The target is a ribosomal protein of the L7Ae/L30e/S12e/Gadd45 family, from the Terrabacteria group.

Target sequence: MLKPLGIANSARKLVSGTDFVVDAIRSNKAKLVFLANDASDNTKKKVRDKASFYGVEIIEDFDTNSLSKEIGKKNIKAIAIIDQGFANMFKK

Starting nanobody binder, numbered sequentially along the chain: QVQLVESGGGLVQAGDSLRLSCAASGRTSSLRAMAWFRQAPGKEREFVAAITLRLERTYYADSVRGRFTISKDNAKNTVNLRMNSLKSEDTAIYYCAATTKAYYSGLSEPDFYDYWGQGTQVTVSS

Predicted starting complex, target first:
Amino acid sequence: MLKPLGIANSARKLVSGTDFVVDAIRSNKAKLVFLANDASDNTKKKVRDKASFYGVEIIEDFDTNSLSKEIGKKNIKAIAIIDQGFANMFKK
Amino acid sequence: QVQLVESGGGLVQAGDSLRLSCAASGRTSSLRAMAWFRQAPGKEREFVAAITLRLERTYYADSVRGRFTISKDNAKNTVNLRMNSLKSEDTAIYYCAATTKAYYSGLSEPDFYDYWGQGTQVTVSS
Repeated sequence: MLKPLGIANSARKLVSGTDFVVDAIRSNKAKLVFLANDASDNTKKKVRDKASFYGVEIIEDFDTNSLSKEIGKKNIKAIAIIDQGFANMFKK
Repeated sequence: QVQLVESGGGLVQAGDSLRLSCAASGRTSSLRAMAWFRQAPGKEREFVAAITLRLERTYYADSVRGRFTISKDNAKNTVNLRMNSLKSEDTAIYYCAATTKAYYSGLSEPDFYDYWGQGTQVTVSS
């Protein structure tokens, strides 16, 4: 399930970190967002409100450790895929 | 701001198939997911299926998994529910619902949805 996320990271087709993800949503660069299901209520609200307003889908199936490990980082609460082709790998 | 209209209900026999449609109109660009709920006489409204409108990810209640298919018509703001192998316990008023939330942790809860249709009756006779 998460392997396309690691590939998108290697191809430099995602951004990670809550503030960078929010910026990508606001600028219409984010095509799909991953939000850690164990993120704080404040972090969830921040990302959810922006994603809902700008029409960017959020996947909340994974925790901080799973998301962070897949992209070789630590303590990542949010990731935005910025390439439509990689985002489409999560359809259906 | 958004109107949802269900169609396709009717009287069928057990084992038959039926296709419901839900057409969305108005300010539909705000919608993020659509769902079907149903309510049998004397029972609470229960979740049937949902679909996300951009990635078309699908979710089903256990009671309908494998028999019902939710899908989106990309050419229209329409969501369909194909119901195969219908049983008498599928008899209910079926409601279309829509949410503006981009996250899906509450898809099975009626309070998650912002807009509701008026419902269409499905009756499955033995």

All structures and binding outcomes here are computed predictions, not measurements.

## Trial 1: Y103L

What does Y103L do to binding?

Prediction: Decline, and a large one. In the starting design, our first reference, the binder's CDR3 residue Tyr103 rests against the target's Arg48 and Ile58. With leucine, the complex cannot be modelled reliably. Leucine is hydrophobic, but probably lacks the broad, flat face needed to cover both neighbours.

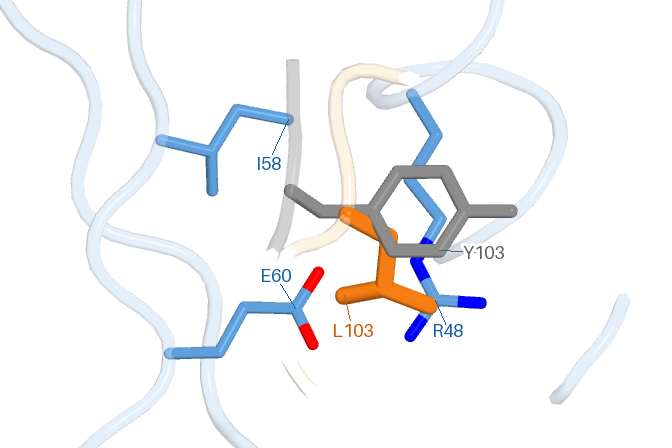
Y103L overlaid on the reference pose near Arg48, Ile58 and Glu60, with the old side chain gray, the new one orange and target residues blue. Throughout, dashed lines are the polar contacts of just the one model drawn; the text follows the consensus of the predictions, so the two can differ.

## Trial 2: Y103H

Will Y103H let the binder engage the target more strongly?

Prediction: No, far less strongly. Histidine keeps an aromatic ring, yet the binder's placement again becomes uncertain. Its smaller, more polar ring may be a poor match for the target's Arg48 and Ile58. Tyr103 stays.

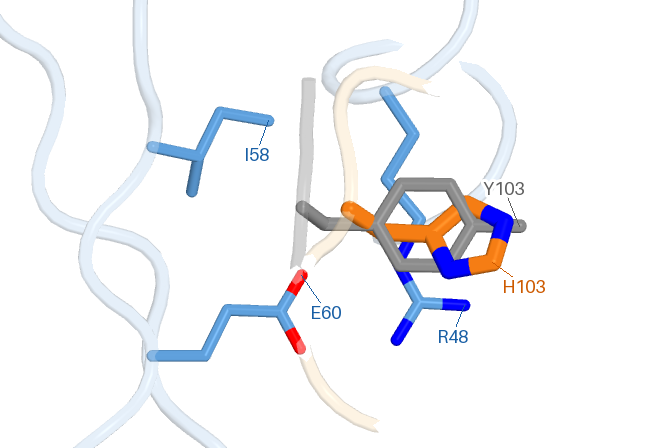
Y103H overlaid on the reference pose, with target Arg48, Ile58 and Glu60.

## Trial 3: R57S

True or false: would R57S impair recognition of the target?

Prediction: True, recognition would be impaired. The binder's Arg57, in CDR2, forms a salt bridge with the target's Asp61 and a hydrogen bond to the backbone of its Phe90. Serine is short and uncharged, so it is unlikely to replace either, and no dependable binding mode emerges. Arg57 stays.

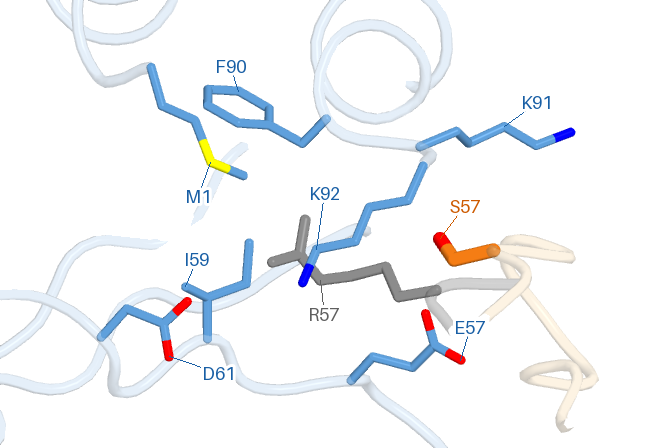
R57S, with target residues including Ile59, Asp61 and Phe90.

## Trial 4: R54K

Could R54K boost the binder's affinity for the target?

Prediction: Yes, it likely boosts binding. The binder's Arg54, in CDR2, only grazes the target's Gly55, Glu57 and Lys91. Lysine makes a hydrogen bond to the backbone of that Gly55. The charge is unchanged, so the gain may come from a less bulky side chain settling against this target loop. R54K enters the reference.

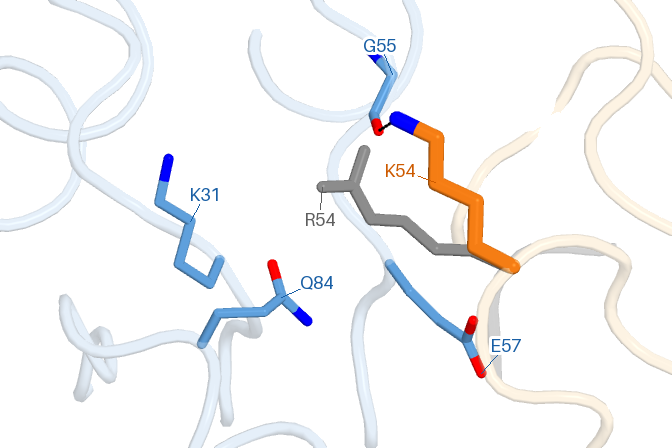
R54K, with target Lys31, Gly55, Glu57 and Gln84.

## Trial 5: Y104S

Would Y104S help or hurt the interaction with the target?

Prediction: Help. The binder's Tyr104, in CDR3, lies against the target's Glu57 and Ile58, whereas serine just brushes Ile58, Glu60 and Asp61. Less contact does not itself explain a gain, though removing the ring may give CDR3 room to seat better. Y104S is carried forward.

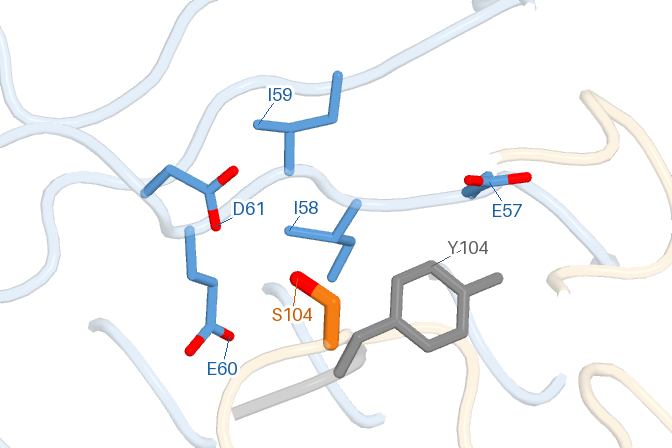
Y104S beside the target stretch from Glu57 to Asp61.

## Trial 6: Y59M

How would binding shift if the binder took on Y59M?

Prediction: It would probably strengthen. The binder's Tyr59, in CDR2, has only a glancing contact with the target's Asp61, and methionine makes no lasting contact with the target. The contacts leave the improvement unexplained. Y59M joins the reference.

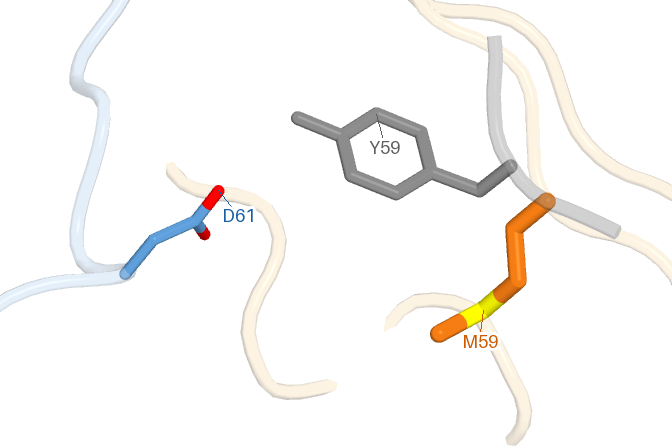
Y59M, with target Asp61.

## Trial 7: K54N+L55Y

What does K54N+L55Y do to binding?

Prediction: Improvement. The binder's Asn54 keeps the hydrogen bond that lysine made to the target's Gly55 backbone, so that bond needs no positive charge. Next door in CDR2, Leu55 sat against the target's Leu32, Glu57 and Lys91, with backbone hydrogen bonds to Glu57 and Lys92.

Tyr55 retains all of this, extends to the target's Lys31 and Ala87, and hydrogen-bonds to Gln84 and the Lys31 backbone. A hydroxyl-tipped ring seems well suited to this partly greasy, partly polar spot between strand and helix. Still, the edits arrive together, so neither can claim the gain alone. Both are kept.

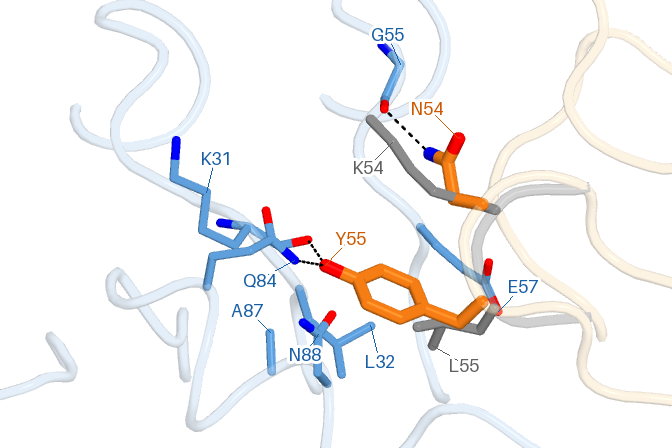
K54N+L55Y, with target residues including Lys31, Leu32, Gly55, Gln84 and Ala87.

## Trial 8: T58N

Will T58N let the binder engage the target more strongly?

Prediction: No, far less strongly. The binder's Thr58, in CDR2, has no persistent target contact, yet asparagine leaves the complex without a trustworthy model. No lost contact accounts for this. Threonine's branched side chain might help hold CDR2 in shape, and it stays.

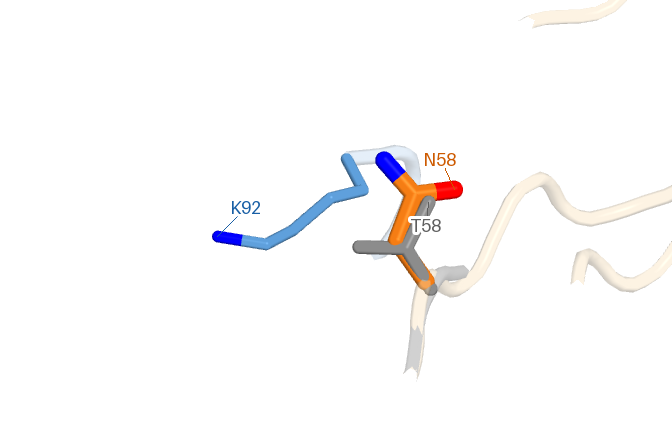
T58N overlaid on the reference pose, with target Lys92.

## Trial 9: R57Y

True or false: would R57Y impair recognition of the target?

Prediction: True, and severely. In the current reference, the binder's Arg57 lies along the target's Ile59 and still pairs with Asp61. With tyrosine, the docking is uncertain. The ring offers bulk and a hydrogen-bonding group but no positive charge, which is probably what this acidic loop calls for. Arg57 remains.

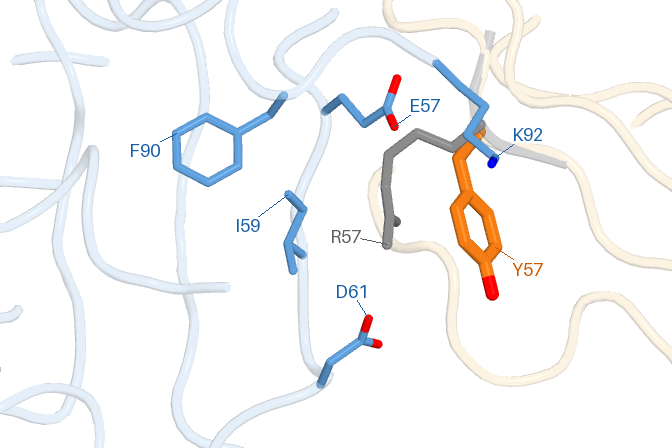
R57Y overlaid on the reference pose, with target residues including Ile59 and Asp61.

## Trial 10: Y55A

Could Y55A boost the binder's affinity for the target?

Prediction: No, it likely reduces binding sharply. The binder's Ala55 keeps the backbone hydrogen bonds to the target's Glu57 and Lys92 and still touches Lys91. Gone are the hydrogen bonds to Lys31 and Gln84 and the close fit against Lys31, Leu32, Glu57 and Ala87. Since the backbone bonds survive, the loss points to the side chain's own contribution. Tyr55 stays.

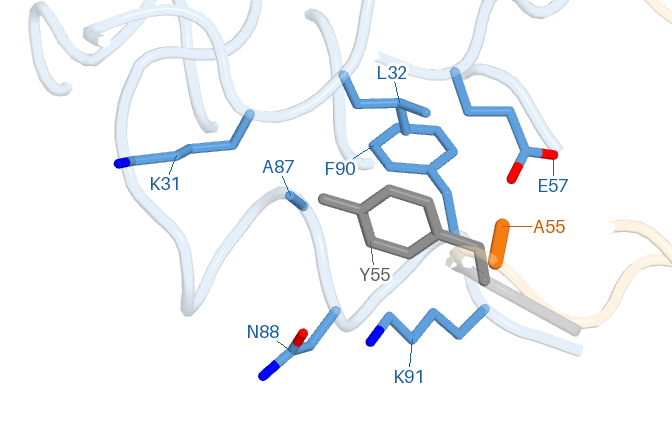
Y55A, with target residues including Lys31, Leu32, Glu57, Ala87 and Lys91.

## Trial 11: T52K

Would T52K help or hurt the interaction with the target?

Prediction: Hurt, badly. The binder's Thr52, in CDR2, nestles against the target's Glu57 and hydrogen-bonds to it. Lysine could in principle pair with that glutamate, but no convincing complex results. It is probably too long for a spot that threonine already fills at close range. The edit is dropped.

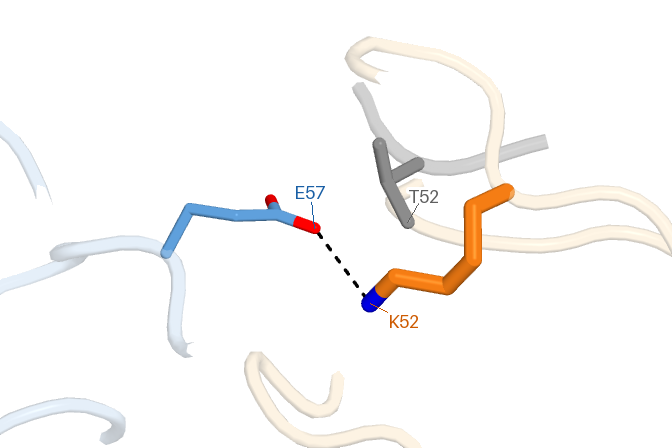
T52K, with target Glu57.

## Trial 12: R57M

How would binding shift if the binder took on R57M?

Prediction: It would likely weaken a great deal. Methionine is long and flexible, and might mimic the way the binder's Arg57 lies along the target's Ile59, but it cannot form the salt bridge to Asp61. The binder's position is left unresolved, suggesting that reach without charge is not enough. The reference is unchanged.

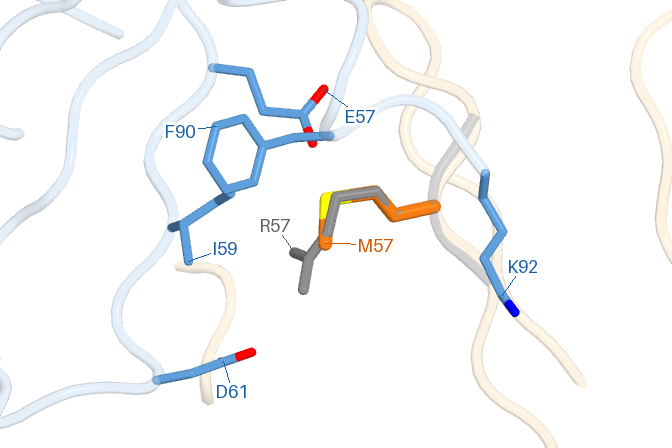
R57M overlaid on the reference pose, with target residues including Ile59 and Asp61.

## Trial 13: S105Y

What does S105Y do to binding?

Prediction: Decline, a steep one. The binder's Ser105, in CDR3, hydrogen-bonds to both Arg48 and Glu60 of the target. With tyrosine, no reliable arrangement is found. Its hydroxyl sits much farther from the backbone, so it would probably overshoot these partners while the ring crowds them. Ser105 stays.

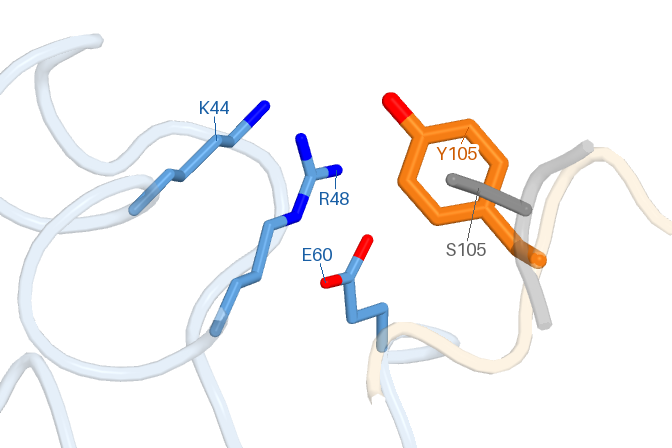
S105Y overlaid on the reference pose, with target Lys44, Arg48 and Glu60.

## Trial 14: A102L

Will A102L let the binder engage the target more strongly?

Prediction: No, far less strongly. The binder's Ala102, in CDR3, tucks against Ala51 and Ser52 of a target helix, and its backbone hydrogen-bonds to Ser52 and Ile58. Leucine keeps the Ile58 bond but leaves the helix for the target's Gly55 and Glu57.

The disturbance spreads. The binder's Arg32, in CDR1, loses its hold on the target's Ser52 and Gly55, and Thr52 loses its hydrogen bond to Glu57. New contacts, from the binder's Asn54 to Glu57 and from Tyr55 to Ile59 and Phe90, do not compensate. Leucine appears too large for this niche, so Ala102 stays.

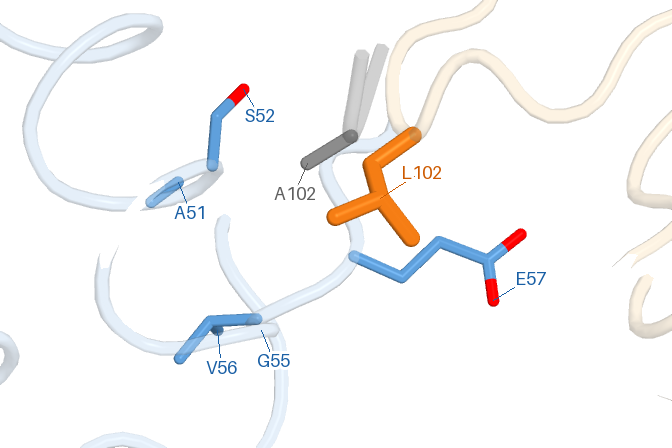
A102L, with target Ala51, Ser52, Gly55, Val56 and Glu57.

## Trial 15: R57L

True or false: would R57L impair recognition of the target?

Prediction: True, recognition would be greatly impaired. Leucine might suit the target's Ile59 but offers nothing to Asp61, and the modelled complex is unreliable. Small, aromatic and aliphatic replacements for the binder's Arg57 have all lost ground, which points to the salt bridge none of them can make. Arginine is retained.

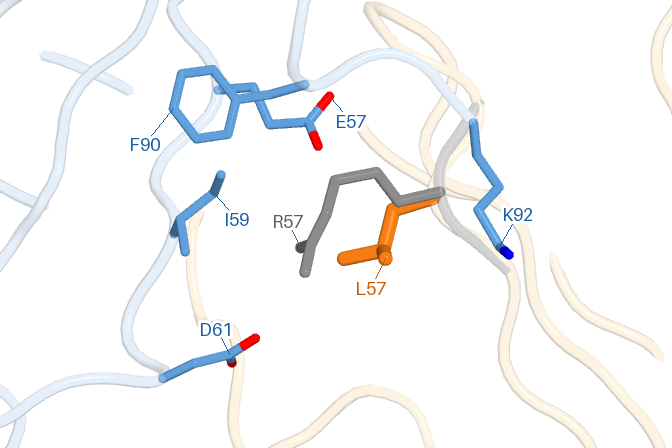
R57L overlaid on the reference pose, with target residues including Ile59 and Asp61.

## Trial 16: T58D+A102S

Could T58D+A102S boost the binder's affinity for the target?

Prediction: No, it likely reduces binding substantially. Where the binder's Thr58 had no stable partner, Asp58 meets the target's Lys92 in a salt bridge. The binder's Ser102 keeps alanine's backbone bonds and adds hydrogen bonds to the backbone of the target's Ala51 and Val56, though it no longer fits closely against Ser52.

These extra polar contacts do not explain a decline. Burying a hydroxyl or losing threonine's shape may be costly, but the two effects cannot be separated here. Neither edit is kept.

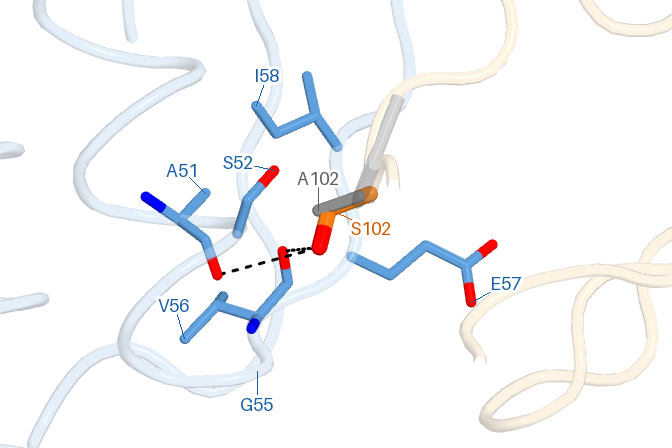
The A102S edit, with target residues including Ala51, Ser52, Val56 and Ile58.

## Trial 17: Y103W

Would Y103W help or hurt the interaction with the target?

Prediction: Neither, really. The binder's Tyr103 now rests against the target's Arg48, Ile58 and Glu60, and tryptophan covers the same three. The binder's Ser105 also gains close contact with Glu60, to no clear benefit. Either large aromatic side chain seems to serve, and the reference keeps tyrosine.

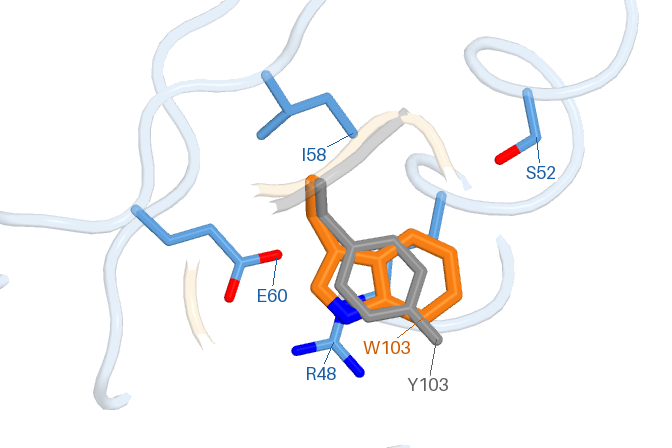
Y103W, with target Arg48, Ser52, Ile58 and Glu60.

## Trial 18: Y103V

How would binding shift if the binder took on Y103V?

Prediction: It would likely weaken drastically. With valine at binder position 103, the complex has no well-defined geometry. This short side chain probably cannot span the target's Arg48, Ile58 and Glu60, consistent with the leucine and histidine results. Tyr103 stays.

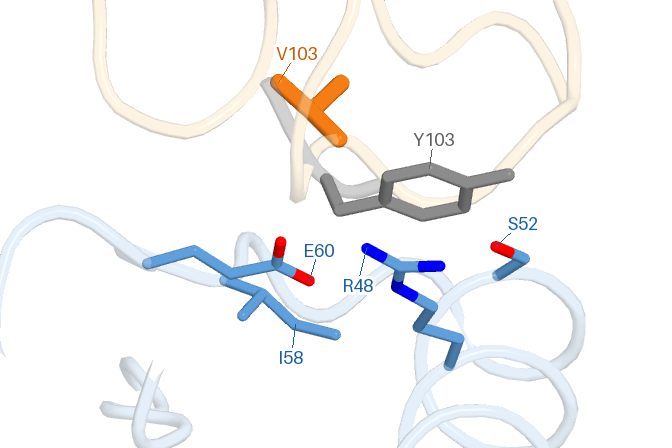
Y103V overlaid on the reference pose, with target Arg48, Ser52, Ile58 and Glu60.

## The final design

The best design is the reference from trial 7, which differs from the start by R54N+L55Y+Y59M+Y104S. It is predicted to bind far better than the starting nanobody, and its interface is modelled with confidence.

Final sequence: QVQLVESGGGLVQAGDSLRLSCAASGRTSSLRAMAWFRQAPGKEREFVAAITLNYERTMYADSVRGRFTISKDNAKNTVNLRMNSLKSEDTAIYYCAATTKAYSSGLSEPDFYDYWGQGTQVTVSS

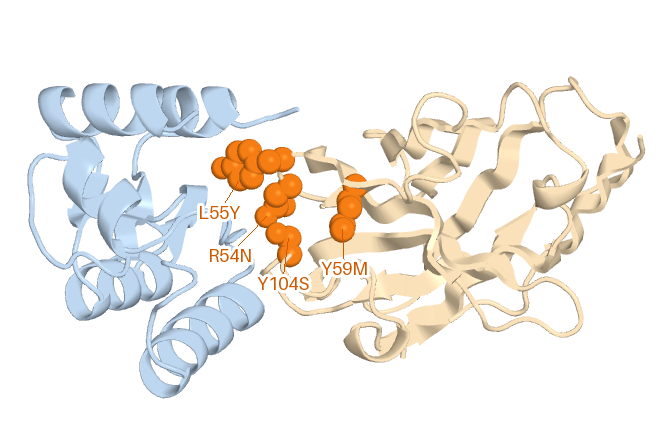
The final complex, with the target pale blue, the binder pale orange and side chains that differ from the start as orange spheres.

## What this target wants

In CDR2, the predictions favor tyrosine at binder position 55, filling the space by the target's Lys31, Leu32 and Ala87 and hydrogen-bonding to Gln84. They favor arginine at 57 to pair with the target's Asp61, and compact threonine at 52 against its Glu57. At 54, lysine or asparagine can bond to the target's Gly55 backbone.

In CDR3, they favor little alanine at 102 against the target helix, a large aromatic at 103 across the target's Arg48, Ile58 and Glu60, and serine at 105 linking Arg48 and Glu60. The binder's Arg32 also bonds to the backbone of the target's Ser52 and Phe53, and its Glu56 pairs with the target's Lys91, though neither was varied.

The predictions argue against removing the charge at binder position 57, shrinking 55 or 103, and adding bulk at 52, 102 or 105. They also caution against judging by contacts alone: Ser104 and Met59 are favored over tyrosines despite touching the target less, while Thr58 is best left in place despite having no regular partner there.